Side-chain changes in a minibinder against an archaeal regulator of competence-specific genes

Target, the regulator of competence-specific genes (possibly one domain of it): MTKWKKASEELGELIGESVSEYEVEFRKMFGSPVYFVNGNMFIGVHGDGIMLRLQEEDQQKLYDEYDEAAPFTPNGRRMREYALIPPAVYDDEIEFRKWLDISYSYVSSLPKKEKKEKKKKAAPKKTKKSEK

Starting binder, 70 residues: QELQLSGGKVLTAEDMRRVAQYQNYQWDRVAELMERMRRDGLTPELMEAYNEFMEDQDRFNELMEQYEQQ

Co-folded model of the target and the binder:
């Protein structure tokens, strides 16, 4: 069993900036920054990696294009609809945006998960964002 | 599984080991929930389990916040 590593603060800042234009909710999940769309996990940092939710077809395209892309296997158990996004993707703003849009479209189509409690612990403050 | 810490002002080495084990357990738990949801859809039973997971996450954040603020 692989031990959990503390989530990268730099990657946390990167994904936070990259998803600021989407309608998301932030939650720190047991030390990992994670963004949700209507209660469904969208993107997050796990250790030194970025995990992104993708349909299996889109995961295959990612793997075909990037040798360093891999299935997300926290603690040795694969989370089937999640992939690790390599630096070749997330260091390229245009490429990262492409994959974020693909993921966001899919995750937005999923059934909404209702929050049980009415806590106001949203993702980093949602203000009128400037358009990019 | 419950997270029990020594209750001091700072995390001890044993506390840190318990936190790491708890984080691993919770990621295993969410991985199982996601697989069940993908295969079976959102049943009332799975919705309850998901909500319990999210409540545990909230409690963890509140607990750790008192150590991170110090």
């Amino acid at each position: 069993m692989t031990k959990w590593k503390k989530a990268s603060e730099e990657l946390g800042e990167l994904i936070g900036e990259s998803v600021s234009e989407y309608e998301v909710e932030f939650r720190k999940m047991f030390g990992s920054p994670v963004y949700f769309v209507n209660g469904n996990m969208f993107i997050g940092v796990h250790g030194d990696g970025i995990m992104l939710r993708l349909q299996e077809e889109d995961q295959q395209k990612l793997y075909d294009e990037y040798d360093e892309a891999a299935p997300f296997t926290p603690n040795g158990r694969r989370m089937r609809e999640y992939a690790l996004i390599p630096p070749a993707v997330y260091d390229d703003e245009i490429e990262f945006r492409k994959w974020l849009d693909i993921s966001y479209s899919y995750v937005s189509s999923l059934p909404k998960k209702e929050k049980k409690e009415k806590k106001k612990k949203a993702a980093p403050k949602k203000t009128k964002k400037s358009e990019k | 599984q419950e997270l029990q810490l020594s209750g001091g002002k700072v995390l001890t080495a044993e506390d840190m080991r318990r936190v790491a084990q708890y984080q691993n357990y919770q990621w295993d738990r969410v991985a199982e929930l996601m697989e069940r949801m993908r295969r079976d859809g959102l049943t009332p039973e799975l919705m309850e389990a998901y909500n319990e997971f999210m409540e545990d996450q909230d409690r963890f954040n509140e607990l750790m916040e008192q150590y991170e603020q110090q």

The binder laid two helices across the target. Helix 1 reached target W4, F30 and N75 and a largely hydrophobic patch around M51, F72 and M79, while helix 2 ran along target R27 to F30. Both approached K113 in the target's lysine-rich tail. All structures and outcomes here were computed by a prediction model rather than measured, and real binding may differ. Each variant was made from and compared with the incumbent, the best design up to that point.

1. Q23H made a far poorer predicted binder. In helix 1, Q23 had rested against target W4 and F30 and hydrogen-bonded to the F30 backbone. With histidine, the binder could not be placed reliably, perhaps because a rigid ring fitted less well than a flexible amide.

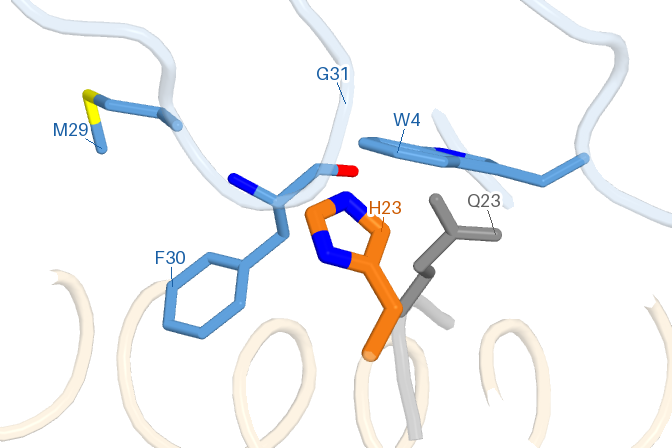
Q23H laid onto the earlier pose, with the old side chain gray, the new one orange, and target W4, M29, F30 and G31 blue. Here and below, any dashes link polar atoms that lie close in one sampled model; the description keeps to bonds found in a majority of the models.

2. With L42H, predicted affinity rose sharply. In the loop between the binder's helices, leucine had only grazed target K112 and K113, whereas histidine settled against K113. A polar ring plausibly suited these charged surroundings better. Binder W27 also gained target F30 and P74 while losing M51. This variant became the incumbent.

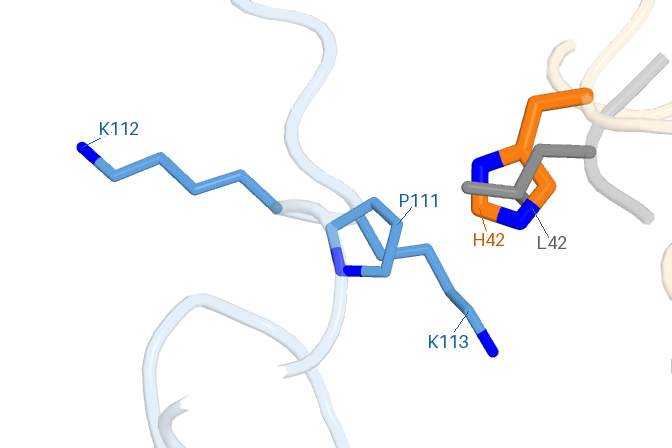
L42H beside target P111, K112 and K113.

3. Q26L was expected to reduce affinity greatly. Both side chains touched target F30 from helix 1, but the backbone hydrogen bond from binder N24 to target N75 disappeared. The contacts did not readily explain so large a drop.

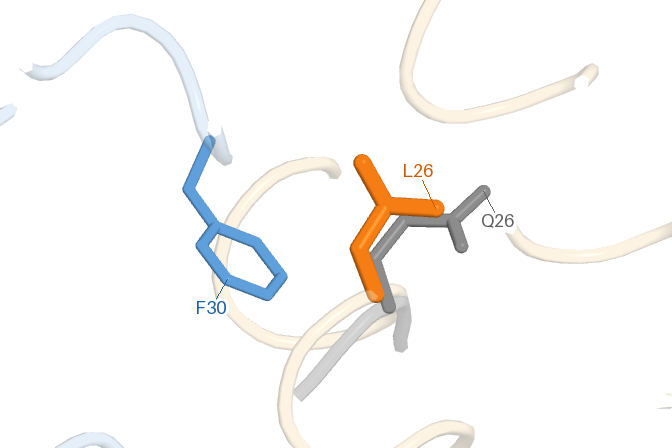
Q26L beside target F30.

4. Predicted affinity was lower with Q57L. In helix 2, glutamine had touched target M29 and hydrogen-bonded to the F30 backbone. Leucine spread along target R27 to F30 but could not make that bond, suggesting that broader packing did not replace a polar anchor.

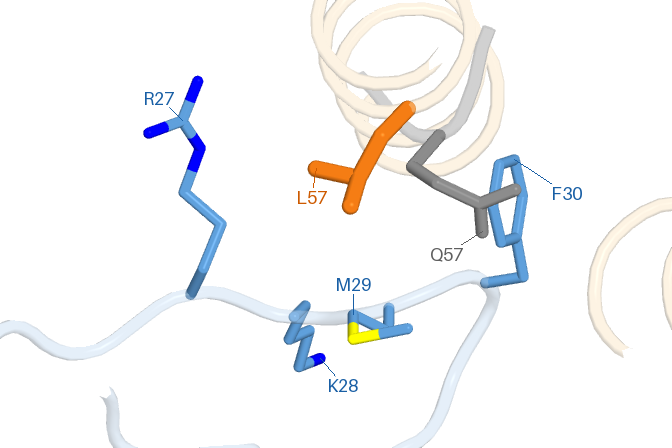
Q57L with target R27, K28, M29 and F30.

5. M34E and M37F together gave a better predicted binder. In helix 1, M34 had leaned on target K113; glutamate instead formed a salt bridge with target R53 and a hydrogen bond with Y82. Binder F37 kept methionine's contact with target K113, and binder H42 gained a hydrogen bond to the target K112 backbone. The new charge pair was a plausible cause, though neither change was tested alone. Both were carried forward.

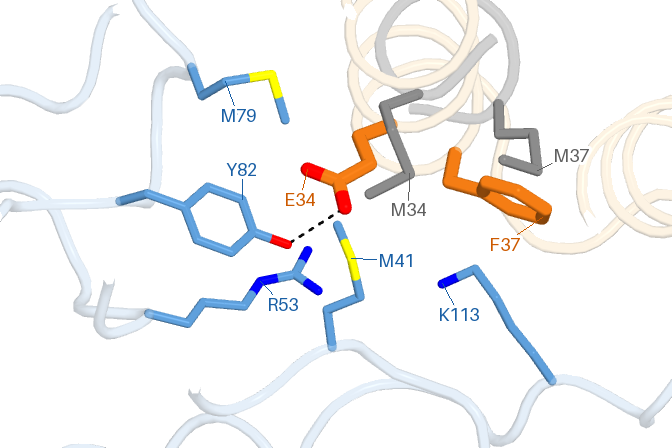
M34E and M37F among target M41, R53, M79, Y82 and K113.

6. When H42L was paired with E62K, predicted affinity fell steeply. No dependable pose emerged. Restoring leucine removed the histidine that had bonded to target K112, while lysine reversed a charge in helix 2, where E62 had no consistent target partner. Either change could have contributed.

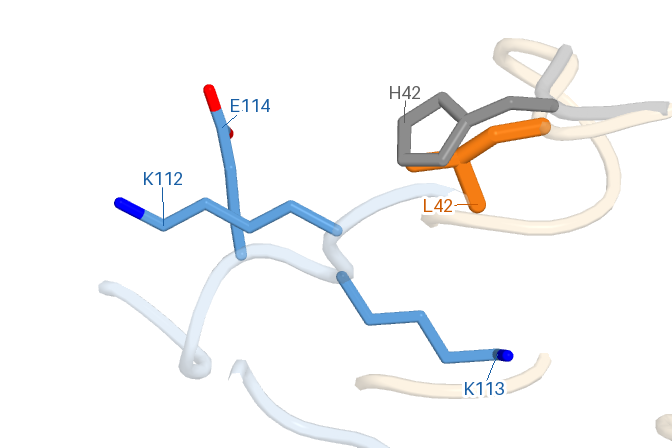
H42L laid onto the earlier pose, near target K112, K113 and E114.

7. D58Y left predicted affinity much lower. The helix 2 aspartate had formed a salt bridge with target R27, and with tyrosine the binder's placement became uncertain. Losing the charge, adding bulk, or both probably unsettled this part of the interface.

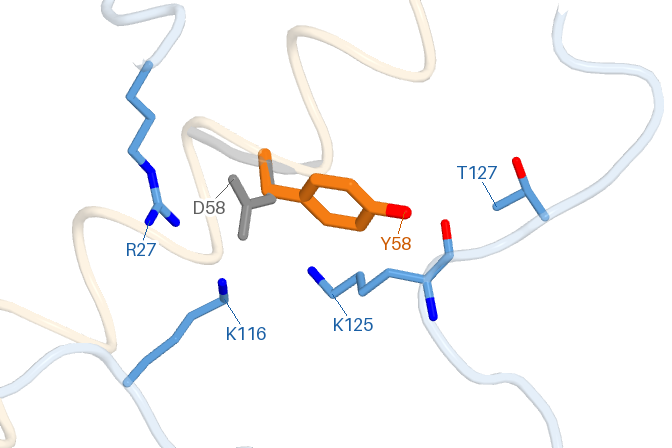
D58Y laid onto the earlier pose, with target R27, K116, K125 and T127.

8. Q57E with Q69N left predicted affinity about the same. Binder E57 still touched target M29 and F30, bonded to the backbone of M29 in place of F30, and added a salt bridge with target R27. Position 69, near the binder's end, made no lasting contact in either form. Keeping a backbone bond may explain why glutamate was tolerated where leucine was not. Neither change was retained.

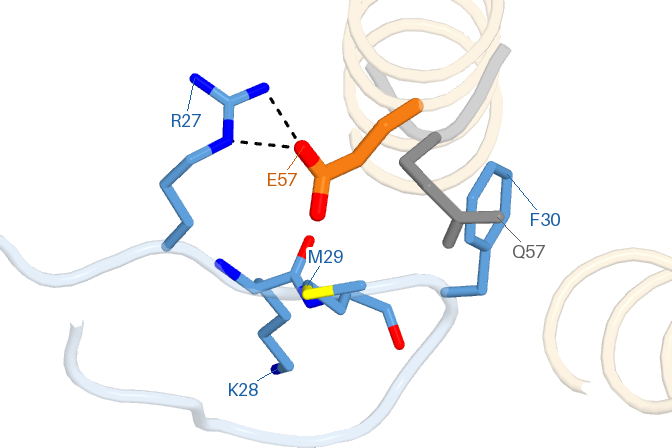
Q57E with target R27, K28, M29 and F30.

9. E62R produced a much poorer predicted binder. Although E62 had no regular target contact, arginine left the complex without a reliable pose. Both variants with a positive charge here had now behaved alike, which suggested longer-range repulsion from the target's basic tail.

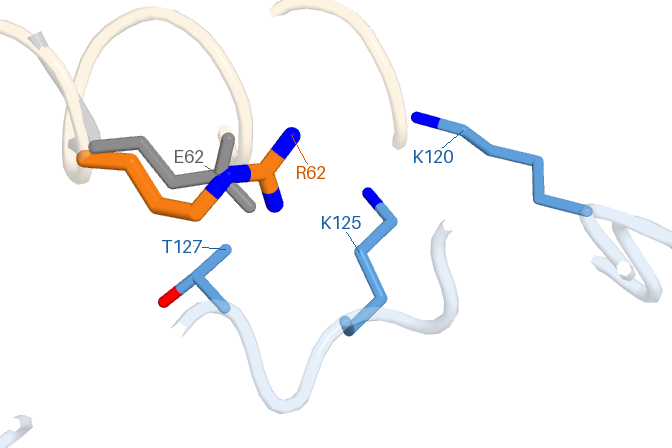
E62R laid onto the earlier pose, with target K120, K125 and T127.

10. F53Y and N61D were together expected to reduce affinity severely. In helix 2, F53 had pressed against target M29 and F30, and N61 had hydrogen-bonded to the target K28 backbone. The binder shifted, and neither replacement held a contact. A hydroxyl may have been unwelcome in the nonpolar patch, and aspartate lacks asparagine's side-chain hydrogen-bond donor, but these effects were not separated.

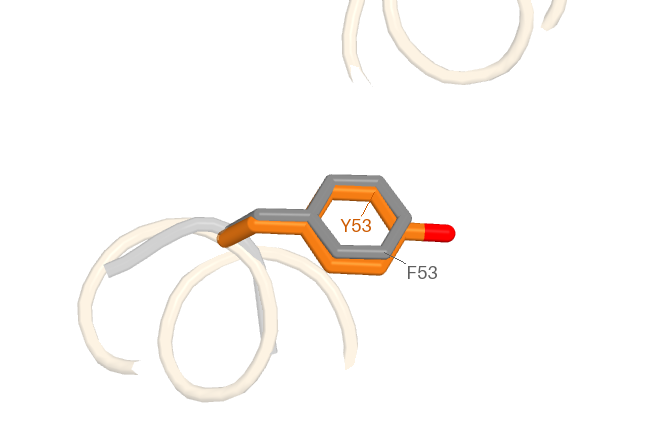
F53Y, with the old binder laid onto the new pose and no target residue near enough to draw.

11. Predicted affinity fell with V19I and N24S, both in helix 1. Isoleucine met target W4 as valine had. Serine hydrogen-bonded to target N75 but lacked asparagine's packing against it. The smaller residue at 24 or the larger one at 19 might have been responsible.

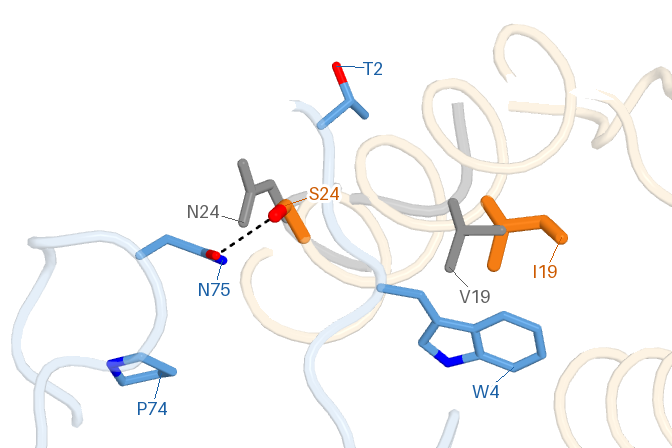
N24S and V19I with target T2, W4, P74 and N75.

12. A13P with A31G was expected to enhance affinity. Binder position 13 had no sustained target contact before or after, though proline often suits the start of a helix. Further along helix 1, A31 had touched target R77, while glycine only brushed M79. Binder N24 gained a hydrogen bond to target N75, and binder V30 reached target M41. Removing a methyl group may have let the helix settle, but credit belonged to the pair, and both entered the incumbent.

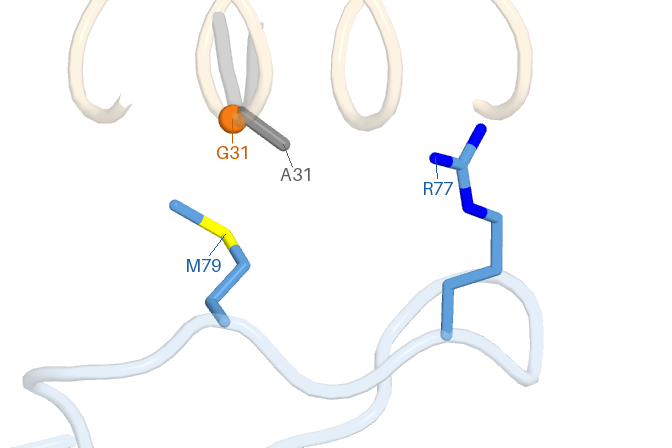
A31G beside target R77 and M79.

13. Combining W27L and H42W lowered predicted affinity substantially. From helix 1, W27 had contacted target F30, H46, M51, F72, P74 and M79; leucine reached only F30 and P74. Binder W42 stayed against target K113 but bonded to the backbone of E114 rather than K112. An underfilled hydrophobic pocket seemed the likelier cause, although the loop change could also have mattered.

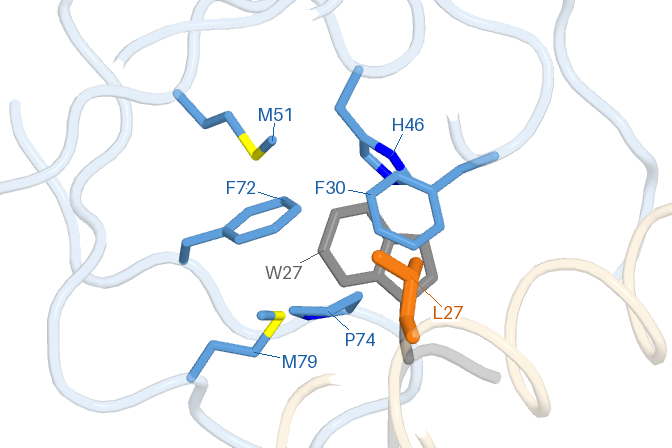
W27L among target F30, H46, M51, F72, P74 and M79.

14. The M64I variant was a poorer predicted binder. Both residues met target W4 from helix 2, so no lost contact accounted for the result. Branched isoleucine may have adapted to the ring less well than flexible methionine.

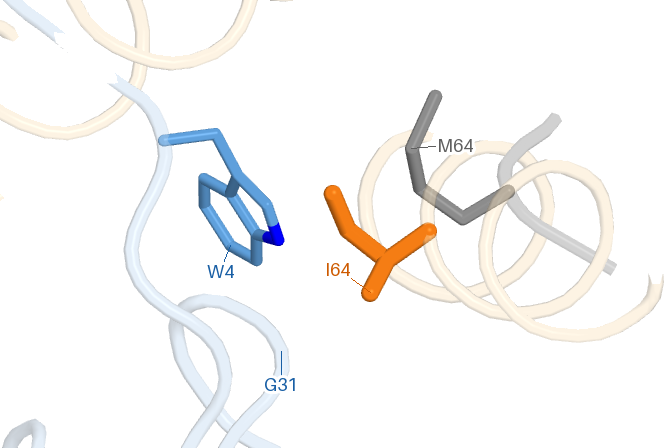
M64I near target W4 and G31.

15. With M47E and E68Y, predicted affinity was far lower. In helix 2, M47 had lain against target K113, but glutamate merely skimmed target E114, a like charge. Near the binder's end, Y68 picked up target K6. Binder H42 also lost its bond to target K112, so a looser hold on the tail was one possible explanation.

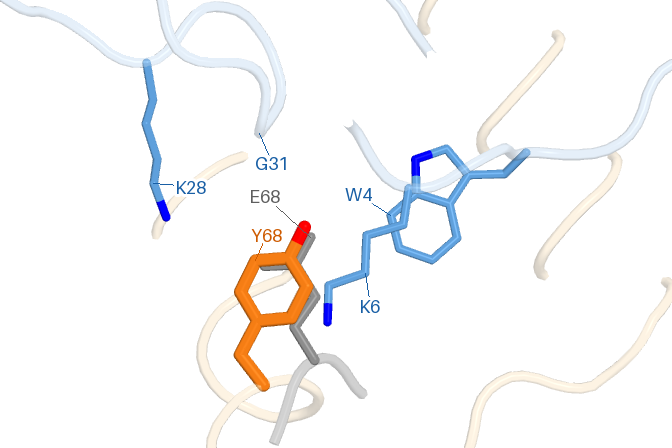
E68Y with target W4, K6, K28 and G31.

16. N24F plus R38A caused a large fall in predicted affinity. Phenylalanine still touched target N75 but gave up the hydrogen bond. Also in helix 1, R38 had formed a salt bridge with target E81 despite lying against positively charged R80; alanine reached neither. Both lost polar links may have counted, and a new salt bridge from binder D28 to target R77 did not compensate.

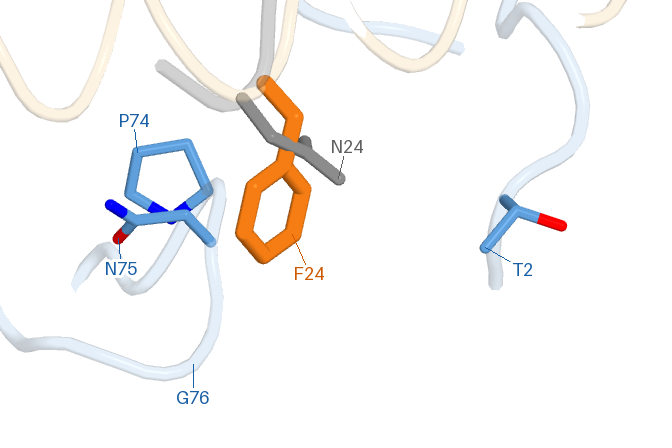
N24F near target T2, P74, N75 and G76.

17. Q23H together with Q57Y yielded a far poorer predicted binder. This time binder H23 found a place against target W4, F30 and H46. Binder Y57 kept contact with target M29 and F30 but lost the backbone hydrogen bond. Given the earlier results for Q23H and Q57L, both changes were suspect.

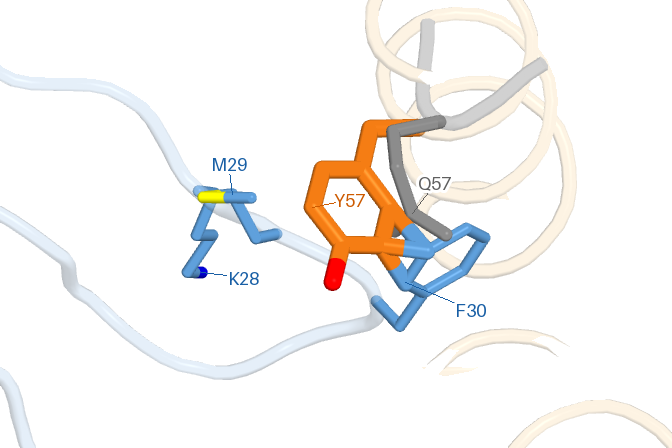
Q57Y beside target K28, M29 and F30.

18. L11H was expected to reduce affinity markedly. From the loop before helix 1, leucine had rested on target W4, a contact histidine did not maintain. Binder Q23 also moved from target F30 toward W4 and K5. Histidine apparently suited this aromatic neighbor less well than it had suited the target's lysine-rich tail.

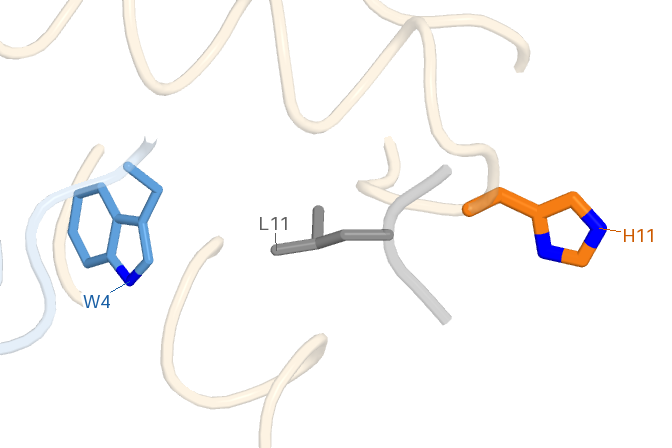
L11H beside target W4.

19. After W27E, predicted affinity fell drastically. Tryptophan had filled the target pocket that included M51, F72 and M79, and glutamate left no trustworthy pose. This single change supported a central role for the ring, probably reflecting both lost packing and the cost of burying a charge.

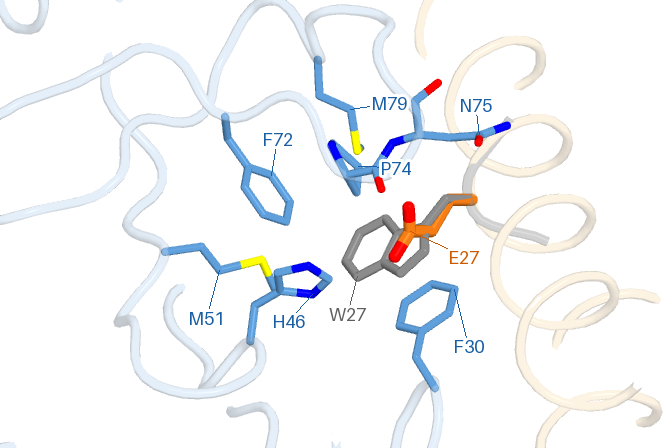
W27E laid onto the earlier pose, among target F30, H46, M51, F72, P74, N75 and M79.

The best design overall was variant 12, which carried A13P, A31G, M34E, M37F and L42H and had far higher predicted affinity than the start.

Its sequence: QELQLSGGKVLTPEDMRRVAQYQNYQWDRVGELEERFRRDGHTPELMEAYNEFMEDQDRFNELMEQYEQQ

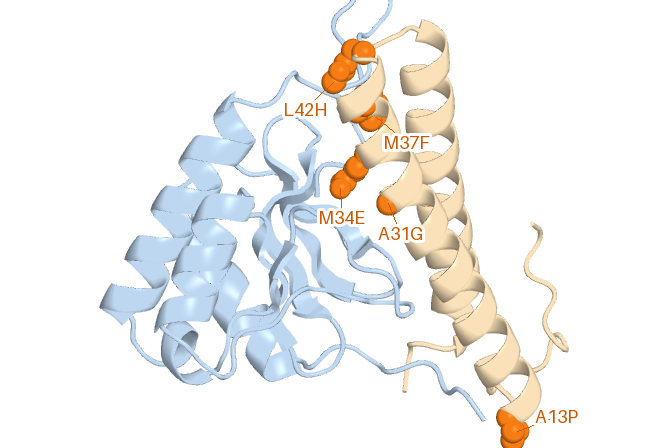
The final complex, with the target pale blue, the binder pale orange, and side chains that differ from the start as orange spheres.

Against this target, the predictions favored a hydrophobic center, with binder W27 in the pocket, binder F53 and M54 against target M29, and binder L11, V19 and M64 around target W4. Around it, they favored polar binder side chains: Q23 and Q26 beside target F30, N24 bonding to target N75, and N61 and either glutamine or glutamate at 57 bonding to the target backbone from K28 to F30. Binder H42, the only gain isolated as a single change, met target K113 alongside binder F37 and M47. Binder E34, R38 and D58 paired with target R53, E81 and R27, respectively, and binder P13 and G31 were favored as a pair.

The predictions argued against shrinking or charging binder position 27, placing histidine at 11 or 23, leucine at 26 or 57, or isoleucine at 64, replacing the acid at 58 with tyrosine, and putting positive charge at 62. Preferences drawn only from paired changes remained less certain.